# Shaping an antibody against ferredoxin-thioredoxin reductase

The starting design is an antibody Fv that sits on a surface formed mostly by loops of its target, the catalytic chain of ferredoxin-thioredoxin reductase. All structures and outcomes here are model predictions rather than experimental measurements.

Target sequence: MRKFSETYAKNTDTYFCADLSITAVVIEGLAKHKDELGAPLCPCRHYEDKKAEVAAAYWNCPCVPMRERKECHCMLFLTPENDFAGDKQEISAEEIRSTTNQYV

Starting design: VH: QVQLVESGGGVVQPGRSLRLSCAASGFTIKSANMHWVRQAPGKGLEWVAVIPSGSSDTYSVDSVKGRFTISRDNSKNTLFLQMNSLRAEDTAVYYCAKLKFKKRRDNGDGVWGQGTTVTVSS VL: QSVLTQPPSVSAAPGQKVTISCSGSSSNIRIFGASWYQQLPGTAPKLLIYDSSKRPSGIPDRFSGSKSGTSTTLGITGLQTGDEADYYCGTLDVSLRQTVFGGGTKLTVL

Co-folded model of the target and the binder:
């Protein structure tokens, strides 16, 4: 999910959050959903039935609101005009690991 | 040239509704993060709500959630604040604003309106 | 309670220097720095400083700003009686997904 997110941000002229810990947590959540559900269902929402939502595809990343209006509720992809947007479209595996890793 | 003009303030009883308008000129409201900020008499600034650039998603301070709705009409270049179930503590001057935090591409220096007064009293 | 902490008042004589502090946290000022606003009596707020230290067009260089860790500071040199106003810091908070302001500082020029 890291490389997909970097590529999509570049292709859509969007940026990761100024707080890359948000970016790291969301990327990891998308990866977990892809492994468990077979699709990168948005990790920032509550669902009554995740399998039904995967089948509907509305909230599979990049979700319909993001594709249509550049609205990412997770703050993974932010327009450059968005106040929370950082200046980066890349995040290293080390940055993700250091933010989400419980290992000493 | 860049200007924000608020309107729709007034005196209302608790539990009533008002809709504030903010007409923008000199820039395109769709391309900006637009805010409402209020100031109670003799008090400091309190942020109320934002509608981000290009977005229909909105964020607001907890004290107004479920009661106030920020919106915009891009075709009229106008920002709105729908205020329902008004309370005495909502009494304030309401400013619309384009706030500036960091330099972005062609992001200007921000702007505040002159404010519109809302008084909620029995 | 304001999310950002400012002193309630400061004072100094004309020609002197003052500083106004703004204390925040790792979810706001550390990430975003702050902007500073001047509110003259009976007027709307006016932007003095953005991105902690940058002046918009038309703001004289006697207004300055800095950031250290989770705090920012507004500096005003060569104080004039027309500088008597309320001053607010404001920033973004990523945890709240909101804009937050300090409680304001009244500057008196004596």
């Amino acid at each position: 999910m890291r490389k997909f997110s970097e590529t999509y941000a570049k292709n859509t002229d969007t940026y990761f959050c100024a707080d890359l810990s948000i970016t790291a947590v969301v990327i990891e959540g998308l990866a977990k959903h892809k492994d468990e559900l077979g699709a990168p269902l948005c990790p920032c929402r509550h669902y009554e039935d995740k399998k039904a939502e995967v089948a509907a595809a509305y909230w599979n990343c990049p979700c319909v609101p993001m594709r249509e209006r550049k609205e990412c509720h997770c703050m993974l992809f932010l327009t450059p005009e968005n106040d929370f947007a950082g200046d980066k479209q890349e995040i290293s595996a080390e940055e993700i690991r250091s933010t989400t890793n419980q290992y000493v | 040239q860049v200007q924000l003009v608020e309107s729709g303030g007034g005196v209302v009883q608790p539990g009533r509704s008002l809709r504030l308008s903010c007409a923008a000129s000199g820039f395109t409201i769709k391309s900006a993060n637009m805010h409402w900020v209020r100031q109670a008499p003799g008090k400091g600034l309190e942020w109320v709500a934002v509608i981000p650039s290009g977005s229909s998603d909105t964020y607001s301070v907890d004290s107004v959630k479920g009661r106030f709705t920020i919106s915009r009409d891009n075709s009229k270049n106008t920002l709105f604040l729908q205020m329902n179930s008004l309370r005495a503590e909502d009494t304030a001057v309401y400013y619309c604003a384009k706030l500036k935090f960091k330099k972005r591409r062609d992001n200007g220096d921000g702007v505040w309106g002159q404010g519109t007064t809302v008084t909620v009293s029995s | 309670q304001s999310v950002l902490t400012q002193p309630p008042s400061v004072s100094a004589a004309p020609g002197q220097k003052v500083t106004i502090s703004c204390s925040g946290s790792s979810s706001n000022i550390r990430i975003f720095g702050a902007s500073w606003y001047q509110q003259l009596p009976g007027t709307a707020p006016k932007l003095l400083i953005y991105d902690s230290s940058k002046r918009p067009s038309g703001i004289p260089d006697r207004f300055s700003g800095s950031k250290s860790g989770t705090s920012t500071t507004l500096g005003i040199t060569g104080l004039q009686t027309g500088d008597e106003a309320d001053y607010y810091c404001g920033t973004l908070d990523v945890s709240l997904r909101q804009t937050v302001f300090g409680g304001g500082t009244k500057l008196t020029v004596l």

Numbering is sequential along each chain. Antibody residues are marked heavy or light, and all others belong to the target.

The heavy chain faces acidic ground. Heavy Asn33 hydrogen-bonds to Asp83 and the Glu81 backbone, while CDR-H2 lies along Glu71 and His73. The light chain covers a more hydrophobic patch, where light Phe32, Leu92 and Val94 gather around the target's Phe84.

## The heavy loops and the edge of CDR-L3

Heavy Ser53Ala + Ser56Asp + Phe101Leu is predicted to diminish binding. In the starting design, heavy Ser56 hydrogen-bonds to Glu71 and heavy Phe101 rests against Asp83. The variant cannot be placed reliably on the target, so the fate of those contacts is unknown.

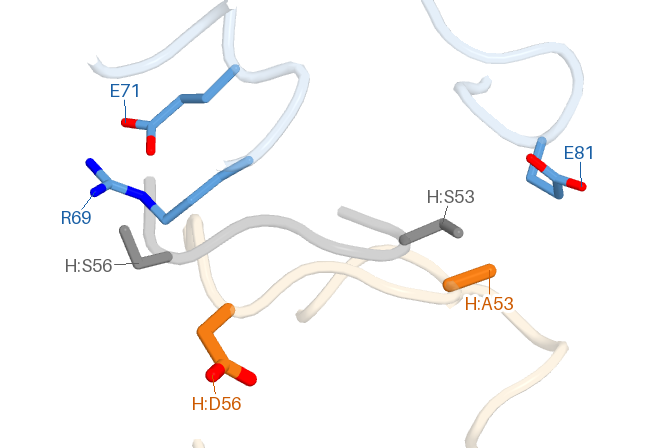
Heavy Ser56Asp and Ser53Ala near Arg69, Glu71 and Glu81, with old side chains gray, new ones orange and target residues blue. Dashes in these pictures mark polar contacts in a single prediction; the description keeps to bonds found in a majority of the models.

With heavy Asn33Glu + Ser56Gly, predicted affinity decreases. No dependable pose emerges, but replacing an amide bonded to Asp83 with a carboxylate could plausibly cause repulsion. The starting design stays.

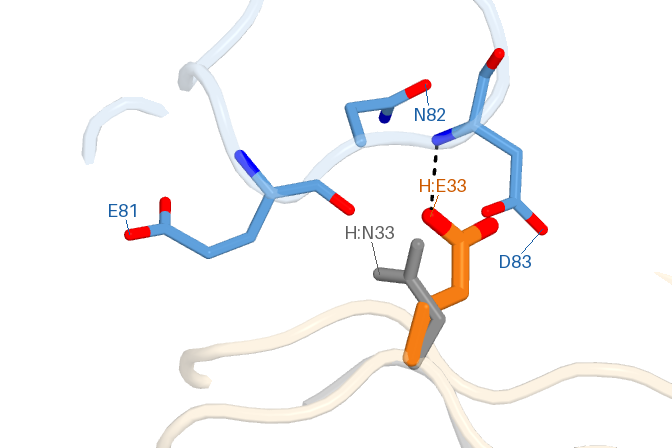
Heavy Asn33Glu beside Glu81, Asn82 and Asp83.

Heavy Gly54Lys + heavy Asp57Leu + light Val94Ala is expected to enhance affinity and becomes the best design so far. The leucine gives up a hydrogen bond to His73 but packs against both it and Glu71, removing a negative charge beside that glutamate. The lysine only grazes Glu81, and the alanine keeps Asp19 while releasing Ile22 and Phe84. Relief of repulsion is a likely contributor, though no mutation is isolated.

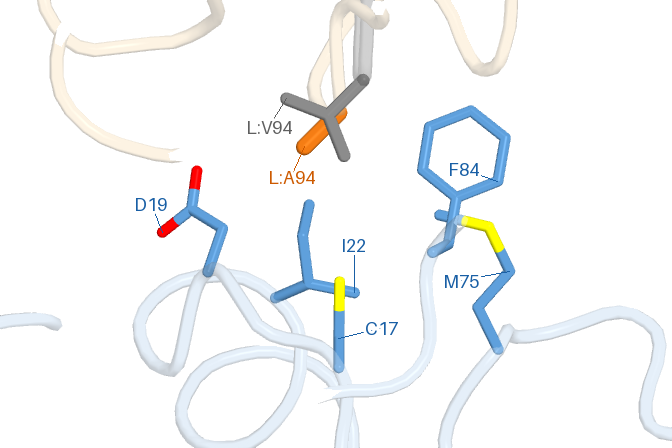
Light Val94Ala among Asp19, Ile22 and Phe84.

Heavy Arg105His + light Ala94Val + light Arg97Lys is predicted to be deleterious. The histidine meets Pro80 and Glu81 where the arginine had no stable partner, the valine regains Ile22, and the lysine bonds to the His73 backbone. These added contacts do not explain the decline.

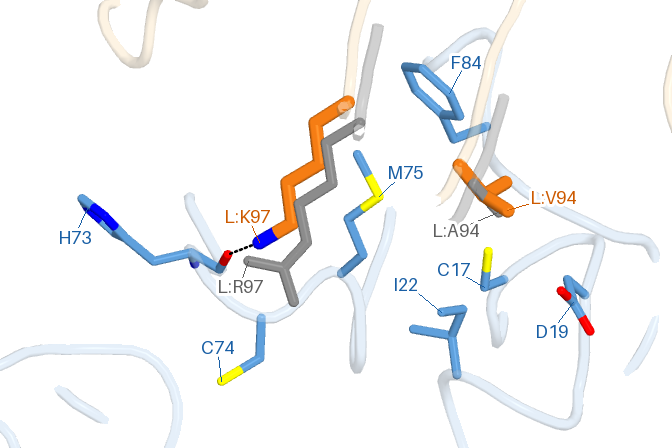
Light Ala94Val and Arg97Lys near Ile22, His73 and Met75.

Heavy Ser53Arg + light Asp93Leu is predicted to be neutral and is not kept. The arginine turns a glancing contact with Glu81 into a salt bridge, while light position 93 still only brushes Phe84. Other contacts form nearby, but heavy Asn33 loses its bond to the Glu81 backbone, perhaps offsetting the gains.

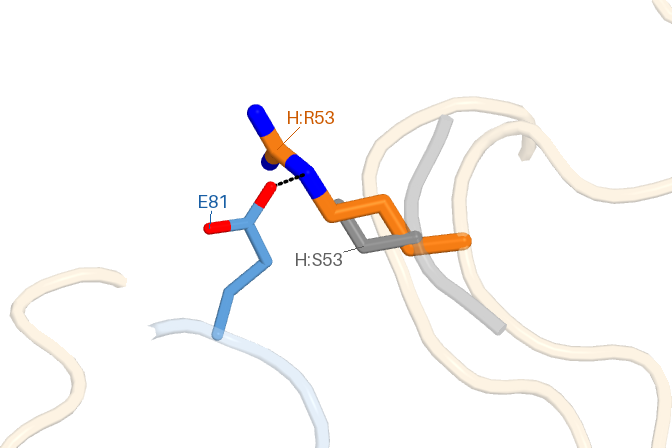
Heavy Ser53Arg beside Glu81.

## Around His73, Met75 and Phe84

Predicted affinity increases with heavy Pro52Phe + light Arg97Lys, and both mutations carry forward. Where proline hardly reached Asn82, the aromatic ring lies against Asn82 and Phe84. The lysine keeps Met75 and bonds to the His73 backbone. Heavy Tyr59 now bonds to that backbone too and settles onto His73 and Met75, although heavy Ser56 loses its side-chain bond to Glu71. Fuller aromatic packing may account for the improvement.

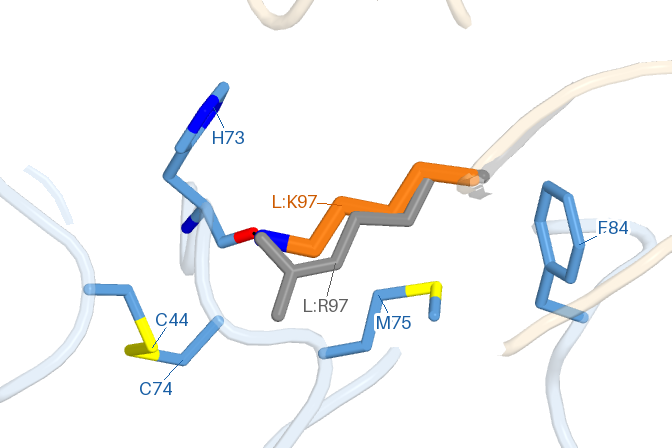
Light Arg97Lys near His73, Cys74 and Met75.

Heavy Ser55His + Tyr59Ser is expected to reduce affinity sharply, and it yields no trustworthy pose. Heavy Ser55 had bonded to Glu71, while the tyrosine spanned His73, Met75 and Phe84. A serine is probably too short to replace that ring, though the histidine may also hurt.

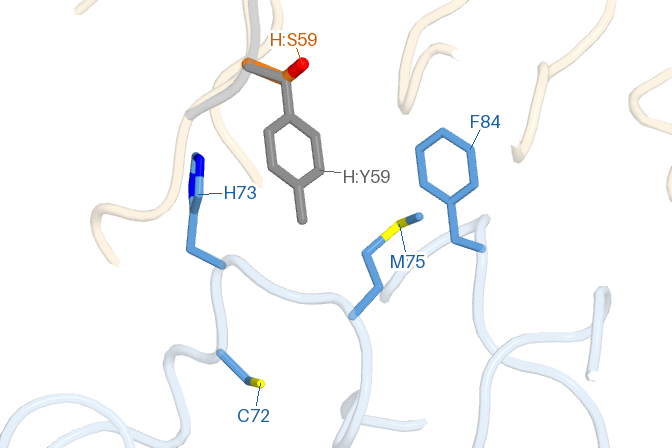
Heavy Tyr59Ser, laid onto the earlier design's pose, near His73, Met75 and Phe84.

For heavy Ser56Arg + light Leu92Asp, predicted affinity decreases. The arginine retains the backbone bond to Glu71 but approaches the positive Arg69. The aspartate puts a negative charge beside Asp83, where leucine used to pack, and heavy Phe101 loses Asp83 as well. Both mutations bring like charges together, a plausible cause.

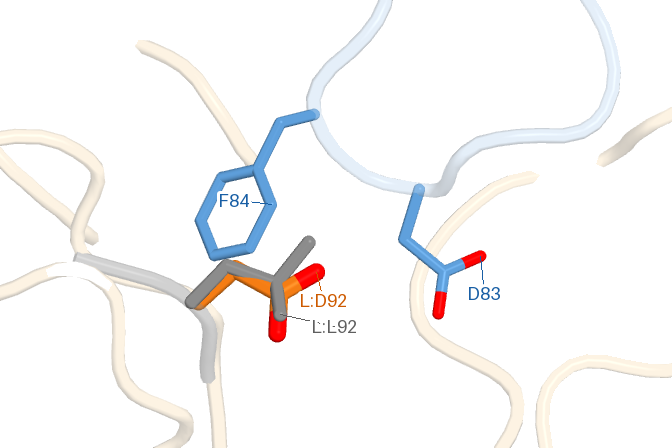
Light Leu92Asp against Asp83 and Phe84.

## Along Glu71 and Glu81

Heavy Ser55Thr + light Gln98Ala is predicted to boost binding, making it the best design so far. Threonine, with its extra methyl group, packs against Glu71 where serine made a hydrogen bond. Light position 98 skims Phe84 before and after, and light Ala94 loses Asp19. These small shifts offer no clear reason for the gain.

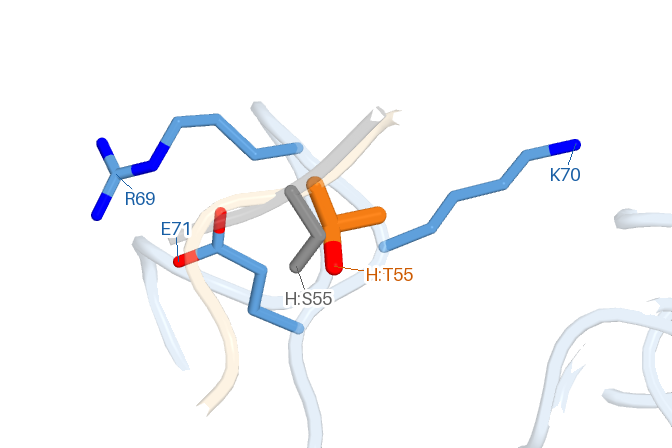
Heavy Ser55Thr near Arg69, Lys70 and Glu71.

Heavy Asn33Arg + Thr55Tyr is predicted to diminish binding greatly. The arginine forms a salt bridge with Asp83 but gives up the asparagine's bond to the Glu81 backbone, and the tyrosine drifts off Glu71. Heavy Phe52 loses Phe84, while heavy Ser56 and Tyr59 lose their hydrogen bonds. The bulkier side chains may unseat CDR-H2 despite the attractive charge pairing.

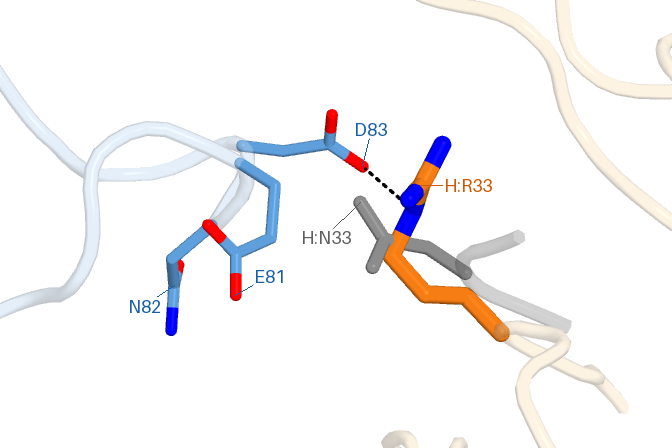
Heavy Asn33Arg beside Glu81, Asn82 and Asp83.

Predicted affinity holds about level with heavy Ser56Asp + light Pro56Ala, so neither is adopted. The aspartate sits near Glu71's negative charge yet preserves its backbone bond to that residue, and light position 56 has no lasting contact either way. A bond made through the main chain may leave some freedom in the side chain.

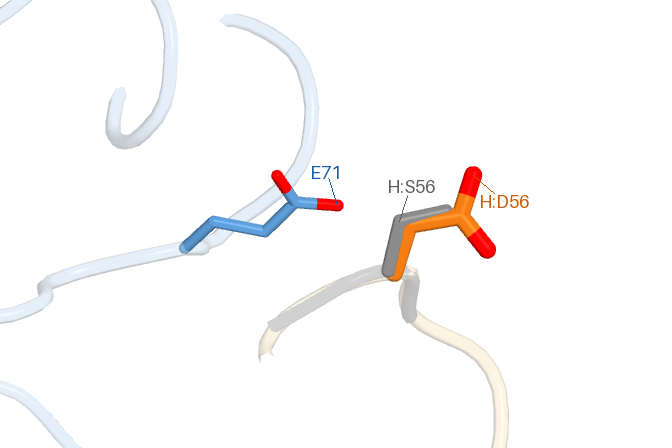
Heavy Ser56Asp next to Glu71.

## CDR-H2 and CDR-L3 on either side of Phe84

Heavy Phe52Met + light Leu92Trp + light Ala94Leu is predicted to be strongly deleterious. Each original residue touches Phe84, and the variant has no reliable pose. The replacements are all hydrophobic, which suggests that shape matters here as well as greasiness.

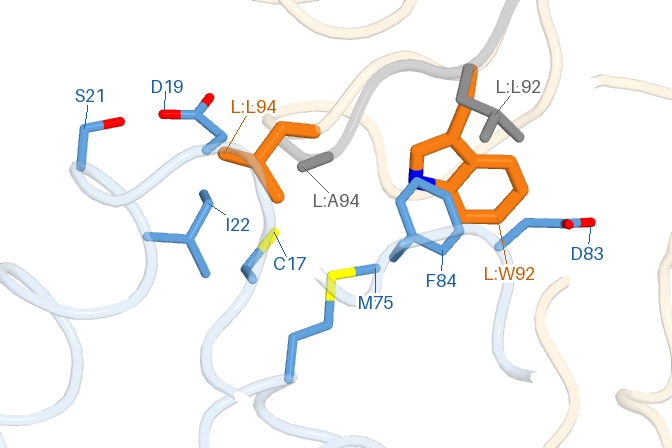
Light Ala94Leu and Leu92Trp, laid onto the earlier design's pose, near Ile22, Asp83 and Phe84.

Heavy Ser53Asn + Leu57Met is expected to reduce affinity. Asparagine makes fuller contact with Glu81, and methionine covers Glu71 and His73 as leucine did. The cost may lie with their neighbors: heavy Thr55 and Ser56 lose their contacts with Glu71, and heavy Tyr59 its bond to His73.

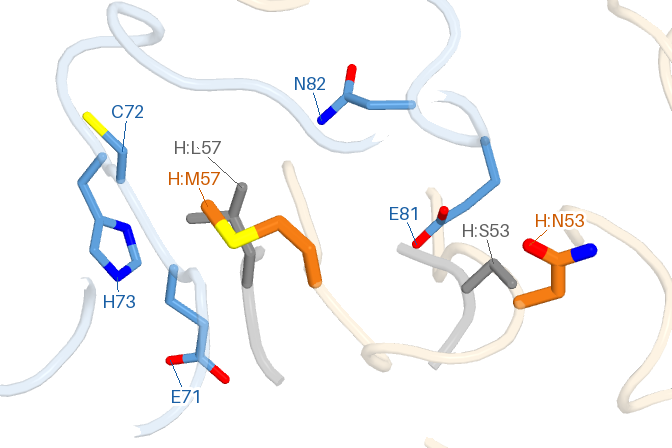
Heavy Leu57Met and Ser53Asn near Glu71, His73 and Glu81.

With heavy Lys54Asp + heavy Ser56Thr + light Ala94Val, predicted affinity decreases steeply. Threonine adds a hydrogen bond to Glu71 and valine reaches Asp19, but the charge reversal places an acid beside Glu81. That repulsion, together with the loss of heavy Tyr59's bond to His73, may outweigh the additions.

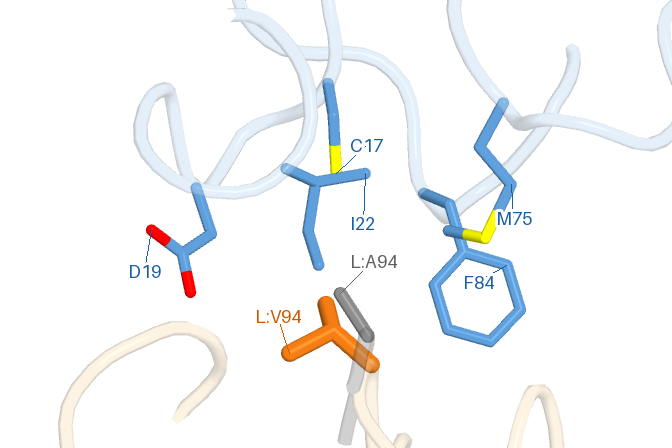
Light Ala94Val among Asp19, Ile22 and Phe84.

Heavy Ser56Asn + light Thr99Val is predicted to be beneficial and becomes the best design so far. Asparagine keeps the backbone bond to Glu71, and light position 99 has no steady partner before or after. Heavy Arg105 gains packing against Pro80, so the effect may be indirect; the mutated residues' own contacts do not explain it.

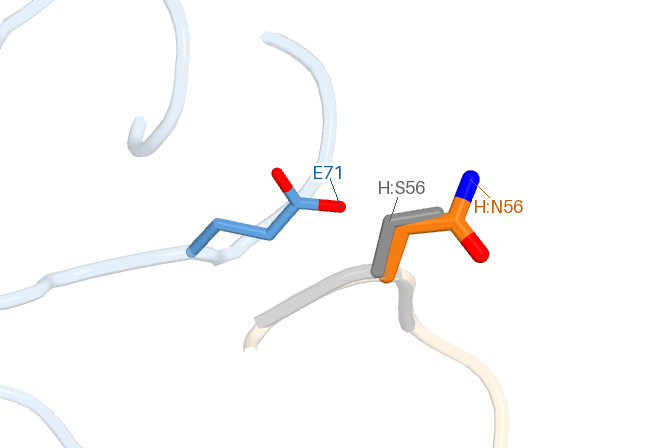
Heavy Ser56Asn next to Glu71.

Light Ala94Met + Lys97Met is expected to reduce affinity substantially. Light Met94 trades Ile22 for Cys17 and Met75 while keeping Phe84, and light Met97 touches Met75 as lysine did. Across the interface, heavy Leu57 leaves Glu71 and heavy Tyr59 loses its His73 bond, suggesting that extra bulk in CDR-L3 disturbs the heavy chain's fit.

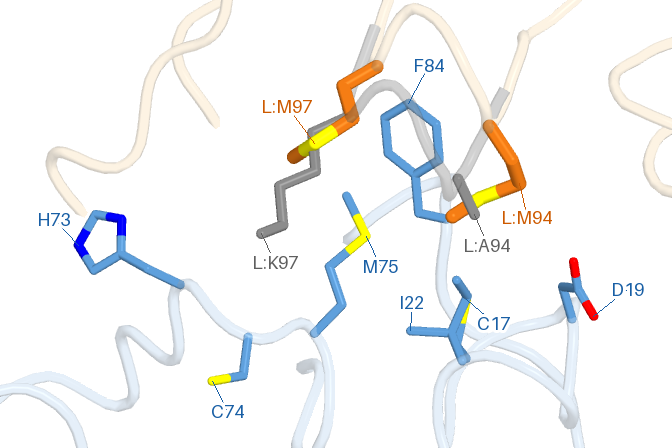
Light Ala94Met and Lys97Met near Cys17, Ile22, Met75 and Phe84.

Heavy Phe52Asn + light Ala94Trp brings a large decrease in predicted affinity. Tryptophan adds contacts with Cys17, Asp19 and Ser21, while asparagine abandons Asn82 and Phe84 to bond with Glu81. A salt bridge from heavy Lys54 to Glu81 disappears, as does heavy Tyr59's bond to His73. The wider light-chain footprint apparently cannot compensate.

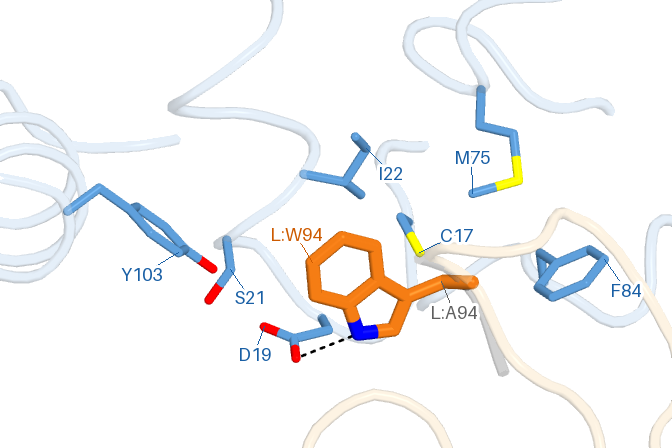
Light Ala94Trp among Cys17, Asp19, Ser21, Ile22 and Phe84.

Heavy Leu57Gln + Arg104His is predicted to diminish binding. Glutamine exchanges packing on His73 for a bond to the Cys72 backbone. Histidine loses the arginine's bond to the Pro80 backbone and merely grazes Asp83. Heavy Tyr59's bond breaks again, and these losses probably outweigh the new polar contact.

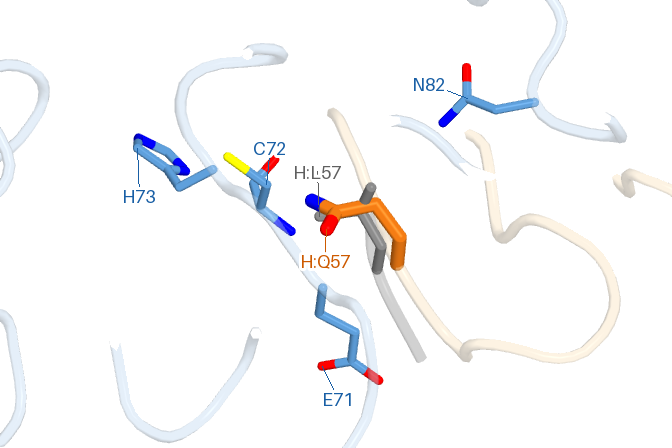
Heavy Leu57Gln near Glu71, Cys72 and His73.

## The whole interface

The best design overall carries heavy Pro52Phe + Gly54Lys + Ser55Thr + Ser56Asn + Asp57Leu and light Val94Ala + Arg97Lys + Gln98Ala + Thr99Val. Its predicted binding is far better than the starting design's, and its interface is modeled with confidence.

Final design: VH: QVQLVESGGGVVQPGRSLRLSCAASGFTIKSANMHWVRQAPGKGLEWVAVIFSKTNLTYSVDSVKGRFTISRDNSKNTLFLQMNSLRAEDTAVYYCAKLKFKKRRDNGDGVWGQGTTVTVSS VL: QSVLTQPPSVSAAPGQKVTISCSGSSSNIRIFGASWYQQLPGTAPKLLIYDSSKRPSGIPDRFSGSKSGTSTTLGITGLQTGDEADYYCGTLDASLKAVVFGGGTKLTVL

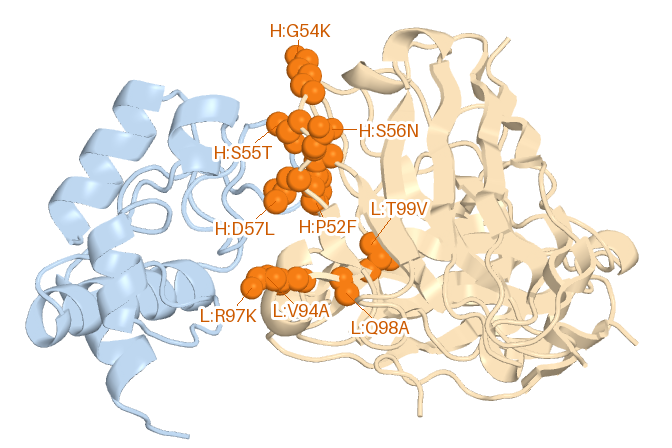
The final complex, with the target pale blue, the antibody pale orange and side chains that differ from the start as orange spheres.

Because mutations always came in groups, preferences at single positions are inferences. The predictions favor a fitted hydrophobic surround for Phe84: aromatic rings at heavy 52 and light 32, leucine at light 92 and a small alanine at light 94. They also favor leucine at heavy 57 against Glu71 and His73, light Lys97 against Met75, and tyrosine at heavy 59. Every variant that loses this tyrosine's bond to the His73 backbone has lower predicted affinity.

On the acidic side, the predictions favor a compact amide at heavy 33 for Asp83 and the Glu81 backbone, lysine at heavy 54 for Glu81, and modest, uncharged residues at heavy 55 and 56 along Glu71. They argue against acids at heavy 33, heavy 54 and light 92, and against added bulk at heavy 33, heavy 55 and light 94, even when it brings a new contact.